Interviewer: The target is 4a-hydroxytetrahydrobiopterin dehydratase from Poaceae: MEGRTLLRDQAAPSASAPTGRSASQATGDEAAAKVELSKRSCVSCNSKDLQAMSEDSAKTLLEQVAGWEMKNEGGILKLHRAWKVKNFAKGLEFFQLVAAVAEEEGHHPDLHLVGWNNVKIDVWTHSVSGLTDNDFILAAKINELKLGELLSKKKATAQE

The starting minibinder is: EEEEEEELEEEEDEVGDEDFAFRLMKRLFYSIRRRPRRRARRKGSSRFRMTLRRRGKKFHLRVKYSDGNSFNITVDL

Structure prediction before any mutation:
């Protein structure tokens, strides 16, 4: 019977297993229940309830965002993923799609384009110098983007 | 389904023109600047400053928000 402690793993002040969209409460709560990450909304980064998650919790959520990996840079855990795009213009189209998602969520990744056709995205929460649910929510929404026309037909193994 | 040769040519064409690439980067910059700052209603608008810098084959677009957060896009050709 764990799980009544609201601010730990328990999601949510919306308490029961909310769909996230309907509740106006902290949908980023650990209702780690069945709510799909891509259906959740990011929460304000200035909330005092926002804390960096443990590495173990991050590893669990990582399994829900295919193609992303966790990396440690200077003691800061970040999500990372790379893609191969058809050309430079397609890479910038990809960034335009990501920017729209980031603006809508109020949570922003670092975007890199290297060598004309290699896109790399890092996601982390600066205010906690680490990972939060917001980072995984953003990664999941990026995975929902329709990128097929933008990506190179060569199979990049890291994106599986 | 077509053969990959045509797509490779597009990539080579883009690789050969850093000035054209920077023009595309400027279009991205203005596209982001014009975007309405509408977050879910649970978040207010934030003021921001945008910069786009070029040093040779490297471009850096930054959006710095008044709350200290930033959005960074880097290109290293």
């Amino acid at each position: 019977m764990e799980g009544r402690t609201l601010l730990r793993d328990q999601a949510a002040p919306s308490a029961s297993a909310p769909t996230g969209r309907s509740a106006s409460q902290a949908t980023g709560d650990e209702a780690a229940a069945k709510v799909e990450l891509s259906k959740r909304s990011c929460v304000s980064c200035n909330s005092k309830d926002l804390q960096a998650m443990s590495e173990d919790s991050a590893k669990t959520l990582l399994e829900q965002v295919a193609g992303w990996e966790m990396k440690n840079e200077g003691g800061i855990l970040k999500l990372h993923r790379a893609w191969k795009v058809k050309n430079f213009a397609k890479g910038l189209e990809f960034f335009q799609l990501v920017a729209a998602v980031a603006e809508e969520e109020g949570h922003h990744p670092d975007l890199h384009l290297v060598g004309w056709n290699n896109v790399k995205i890092d996601v982390w929460t600066h205010s906690v110098s680490g990972l939060t649910d917001n980072d995984f929510i953003l990664a999941a929404k990026i995975n929902e983007l329709k990128l097929g026309e933008l990506l190179s037909k060569k199979k990049a193994t890291a994106q599986e | 389904e077509e053969e990959e040769e045509e797509e490779l040519e597009e990539e080579e064409d883009e690789v050969g023109d850093e000035d054209f690439a920077f023009r595309l980067m400027k279009r991205l910059f203005y596209s982001i600047r014009r975007r309405p700052r509408r977050r879910a209603r649970r978040k207010g608008s934030s003021r921001f400053r945008m910069t786009l810098r070029r040093r040779g084959k490297k471009f850096h677009l930054r959006v710095k928000y008044s709350d200290g957060n930033s959005f960074n896009i880097t290109v290293d050709l």

Designer: Every structure and effect here comes from computed predictions, not from measurement.

Interviewer: What do E11L, L24F and L77I do to the binder?

Designer: Predicted affinity is far lower. Helix residue 24 leaves target F88 and A89 for L92 and Q96, and the pose shifts. I77 keeps the old contacts, while position 11 has no stable ones. I suspect the bulky phenylalanine, though it isn't tested alone.

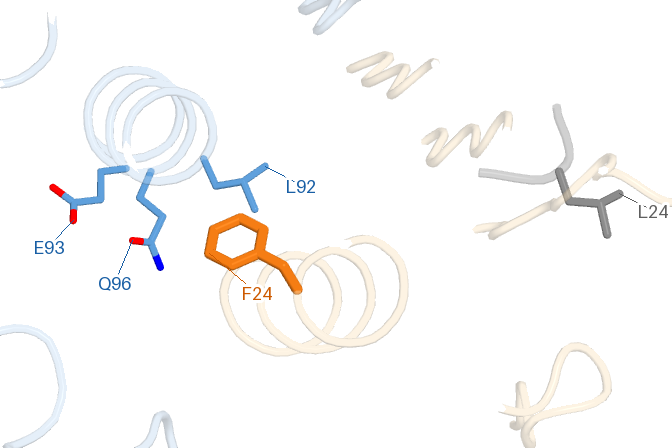
L24F near target L92 and Q96, with the old binder overlaid on the new pose: old side chain gray, new orange, target residues blue. Here and below, any dashes link polar atoms that lie close in one sampled model; the text goes by what most predictions agree on, which may be fewer bonds.

Interviewer: And P36A, in the helix?

Designer: It ranks better and becomes the parent. Either residue only grazes target E103, and binder R37 loses its salt bridge there, so contacts don't explain the gain. Alanine plausibly suits the helix better than proline.

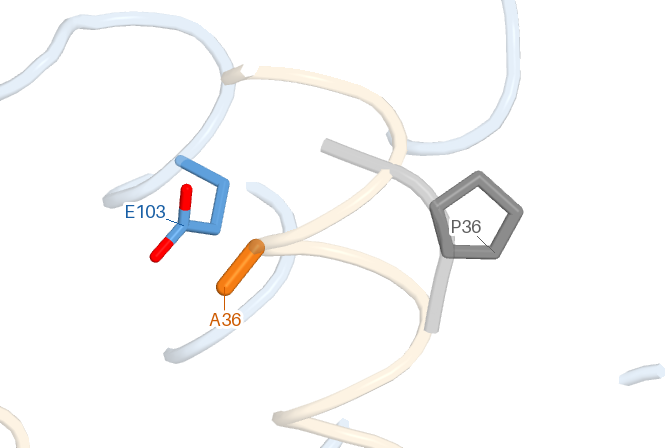
P36A beside target E103, with the old binder overlaid on the new pose.

Interviewer: What about R35L, S46L and N69E?

Designer: Predicted affinity is higher, so all three carry forward. L35 keeps arginine's contacts with target A100 and E103 and adds A99, a nonpolar match. Where N69 only skimmed target G106, E69 rests against it and C45, and hydrogen-bonds to H107 and H108. Binder loop position 46 makes no lasting contact. No single mutation can take the credit.

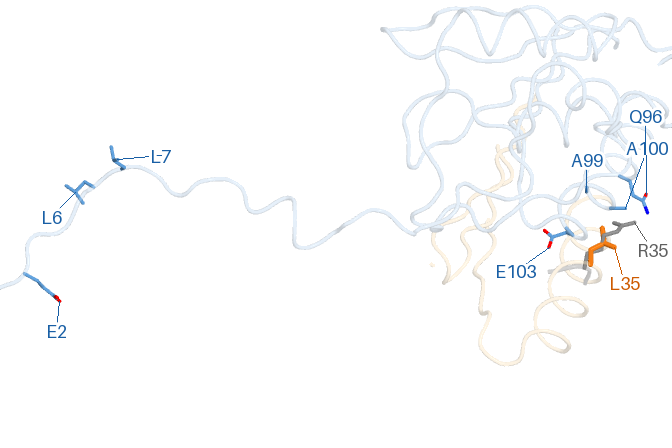
R35L with target Q96, A99, A100 and E103.

Interviewer: Suppose the charge is reversed with E69K?

Designer: The rank is about the same, and the parent stays. The pose shifts, and lysine trades the bonds to target H107 and H108 for one to the G106 backbone. Those histidine bonds therefore look dispensable.

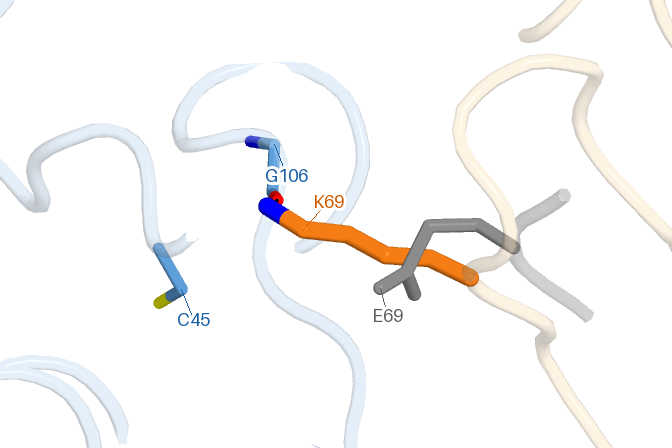
E69K near target C45 and G106, with the old binder overlaid on the new pose.

Interviewer: How do A21F, R39N and F71K fare?

Designer: This mutant ranks far worse, with no reliable pose to inspect. In the parent, A21 nestles against target F88 and W116, R39 forms a salt bridge with target E103, and F71 lies against target A99, H108, P109 and L111. Crowding, a lost charge pair or a buried lysine could each contribute.

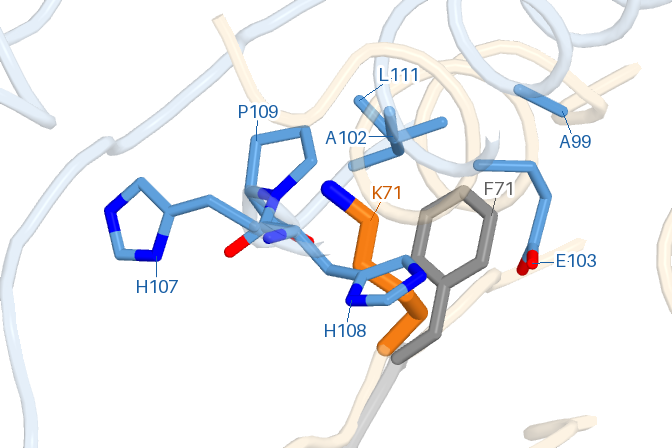
F71K overlaid on the parent's pose, near target A99, H108, P109 and L111.

Interviewer: What does N72P do in the third strand?

Designer: Predicted affinity is essentially unchanged. Proline adds contact with target D110 and keeps the backbone hydrogen bond to L111. That bond presumably uses the binder's carbonyl, since proline has no amide hydrogen.

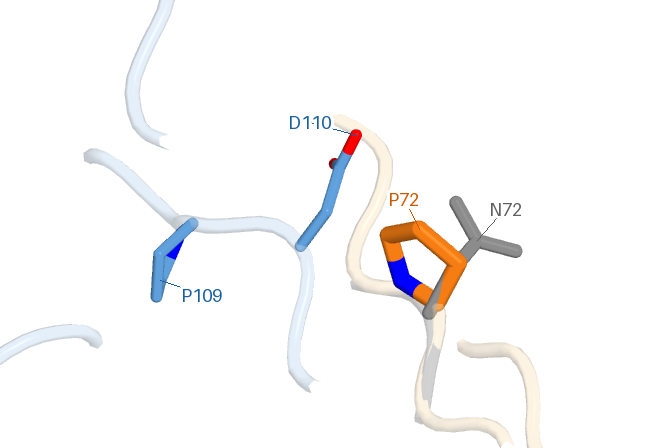
N72P beside target P109 and D110.

Interviewer: And E18F, D67Y and L77V?

Designer: They rank far worse, and the binder can't be placed with confidence. Before, E18 only brushes target W116, D67 brushes target N46, and L77 sits against target F88 and W116. Valine might cover those rings less well, but the cause is unresolved.

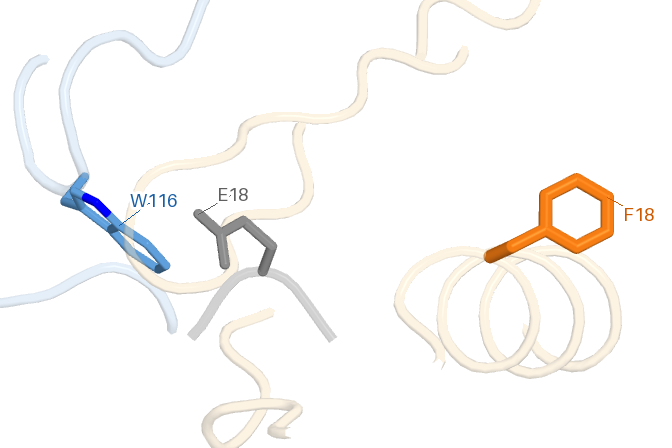
E18F overlaid on the parent's pose, near target W116.

Interviewer: What happens with M25Y, L35Y and F71L?

Designer: The ranking hardly moves. Y25 still meets target L92, and Y35 adds a hydrogen bond to target Q96. L71 loses target A99 but holds H108, P109 and L111. These sites seem to accept other large, uncharged side chains, though gains and losses may cancel.

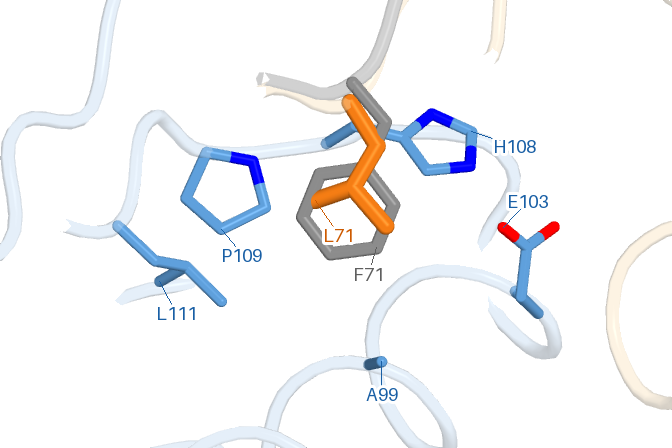
F71L among target A99, H108, P109 and L111.

Interviewer: How about D76E?

Designer: It ranks about level with the parent. Both residues bond to target L113 and G115 backbone to backbone, which a longer side chain needn't disturb.

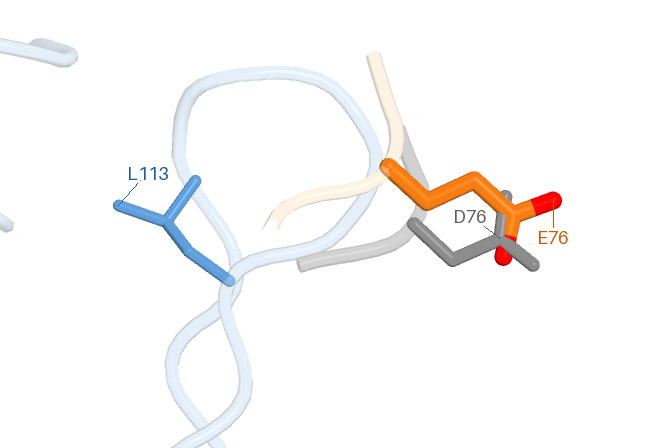
D76E beside target L113, with the old binder overlaid on the new pose.

Interviewer: And L28M, back in the helix?

Designer: Predicted affinity stays similar. Methionine keeps leucine's contacts with target F95 and Q96 and reaches L92 as the pose shifts. Either nonpolar chain appears to serve.

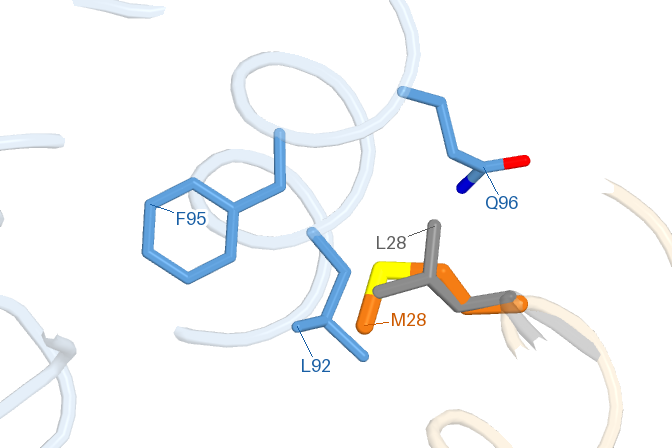
L28M with target L92, F95 and Q96.

Interviewer: What of Y65K, T74I and V75Y, in the strands?

Designer: Predicted affinity is much lower. K65 makes a salt bridge with target E103 where tyrosine hydrogen-bonded and packed. I74 keeps its backbone pairing but loses threonine's hydrogen bond to target H112. Y75 touches target L113 as well as F88, while binder L77 loses F88 and binder A21 loses target W116. The larger ring may crowd that corner, though the mutations can't be separated.

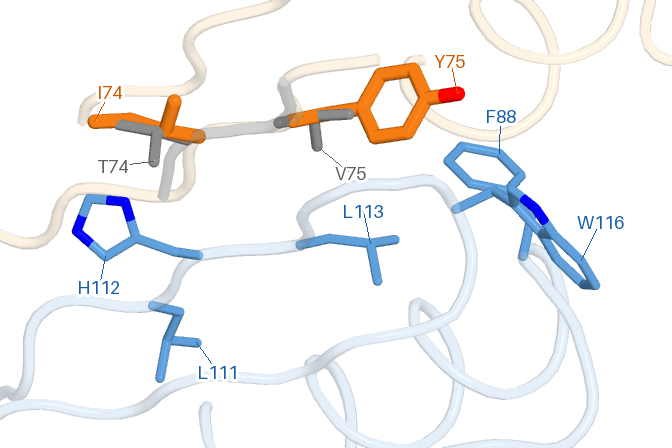
T74I and V75Y near target F88, H112, L113 and W116.

Interviewer: What does D17Y do?

Designer: It makes little difference to the rank. Tyrosine lies against target W116 as aspartate does, and binder E18 joins in. An aromatic ring seems to add little at this helix position.

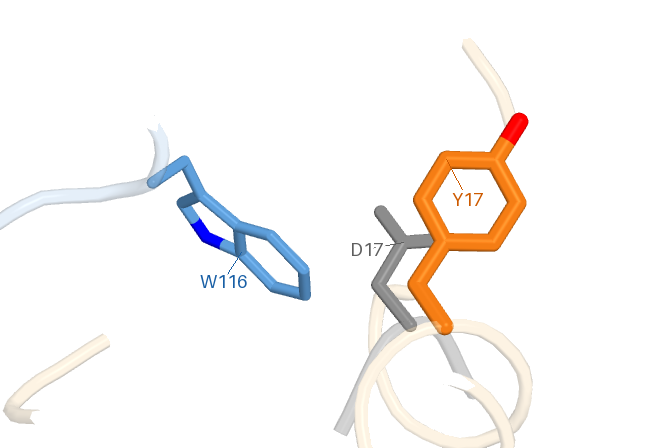
D17Y beside target W116.

Interviewer: And I32R, L35Y and A36S?

Designer: The mutant ranks far worse. Residue 32 leaves target A99 for a salt bridge with E103, and residues 35 and 36 come away from the target. In the shifted pose, binder L24 also loses target F88 and A89. Y35 is tolerated in another combination, so I suspect the charged arginine at a nonpolar site, without excluding the serine.

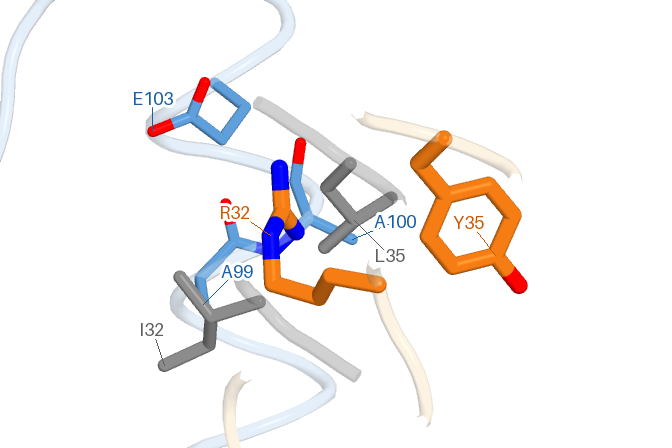
L35Y and I32R with target A99, A100 and E103.

Interviewer: How does F71H compare with the parent?

Designer: About equal in predicted affinity. Histidine loses target L111 but retains A99, H108 and P109, so a smaller, more polar ring apparently suffices.

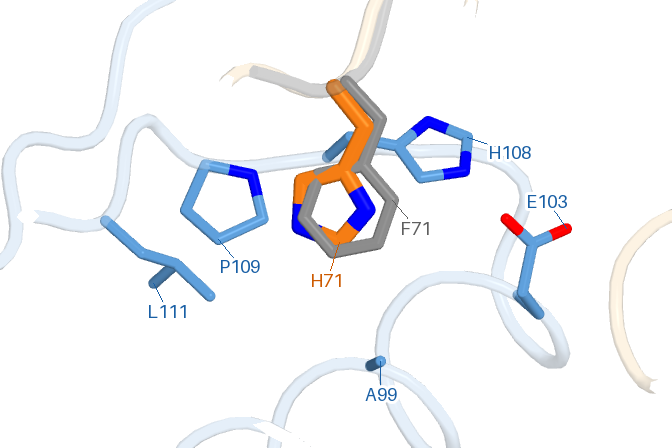
F71H among target A99, H108, P109 and L111.

Interviewer: And L35M?

Designer: The rank holds steady. Methionine covers the same target residues as leucine, A99, A100 and E103, consistent with their similar size and greasiness.

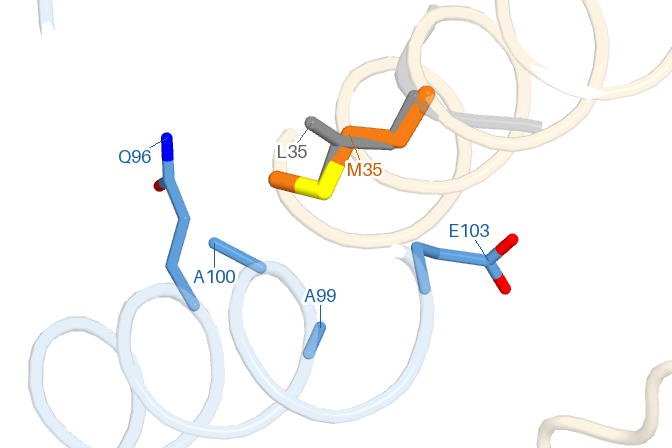
L35M with target A99, A100 and E103.

Interviewer: What about L24F, M25Q and Y65H?

Designer: Predicted affinity is lower. F24 again abandons target F88 and A89 for L92, and the pose shifts. Polar Q25 loses methionine's contact with target L92, while H65 keeps the hydrogen bonds to target E103 and H108. Both mutants containing F24 rank worse, which suggests leucine fits better, but neither isolates it.

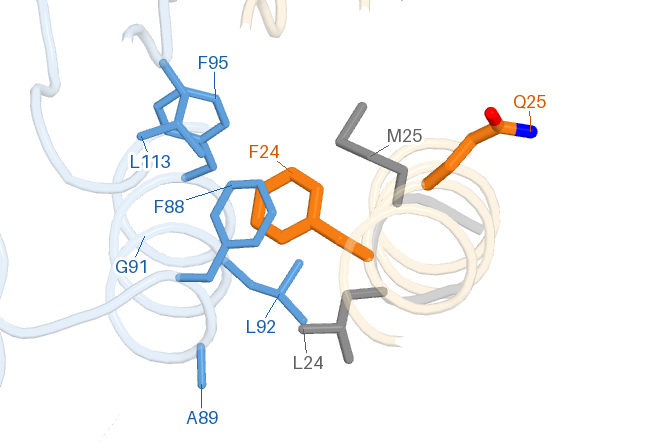
L24F and M25Q near target F88, A89 and L92.

Interviewer: Which design ranks best overall?

Designer: The one carrying R35L, P36A, S46L and N69E, which ranks far better than the start and has a confidently predicted interface: EEEEEEELEEEEDEVGDEDFAFRLMKRLFYSIRRLARRRARRKGSLRFRMTLRRRGKKFHLRVKYSDGESFNITVDL

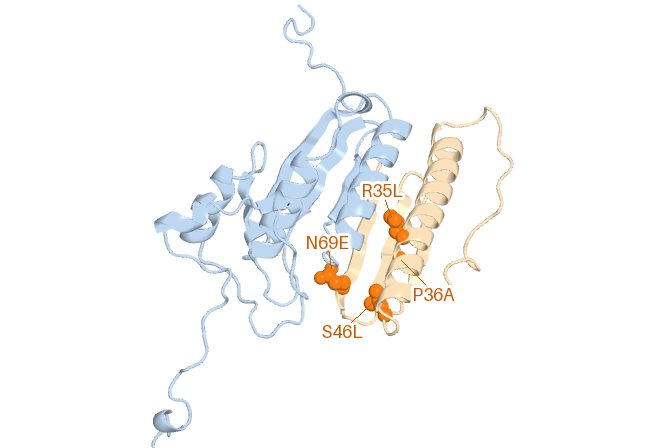
The final complex, target pale blue and binder pale orange, with side chains that differ from the start as orange spheres.

Interviewer: So what does this target want from a binder?

Designer: The predictions favor a strand and a helix working together. Binder residues 72, 74 and 76 pair through their backbones with target L111, L113 and G115, and positions 72 and 76 tolerate the replacements tried. Alternating with them, nonpolar I73, V75 and L77 cover target F95, L111, F88 and W116. Position 71 accepts phenylalanine or histidine, and Y65 hydrogen-bonds to target E103 and H108.

Along the helix, the favored pattern is small A21 against target F88 and W116, then nonpolar side chains at 24, 25, 28, 32 and 35, following the target from F88 to A100. Alanine is preferred to proline at 36, and binder R39 and R42 pair with target E103 and E104.

The predictions argue against bulky rings at binder positions 21, 24 and 75 and positive charges at 32 and 71, although each of those warnings is inferred from mutants with several changes.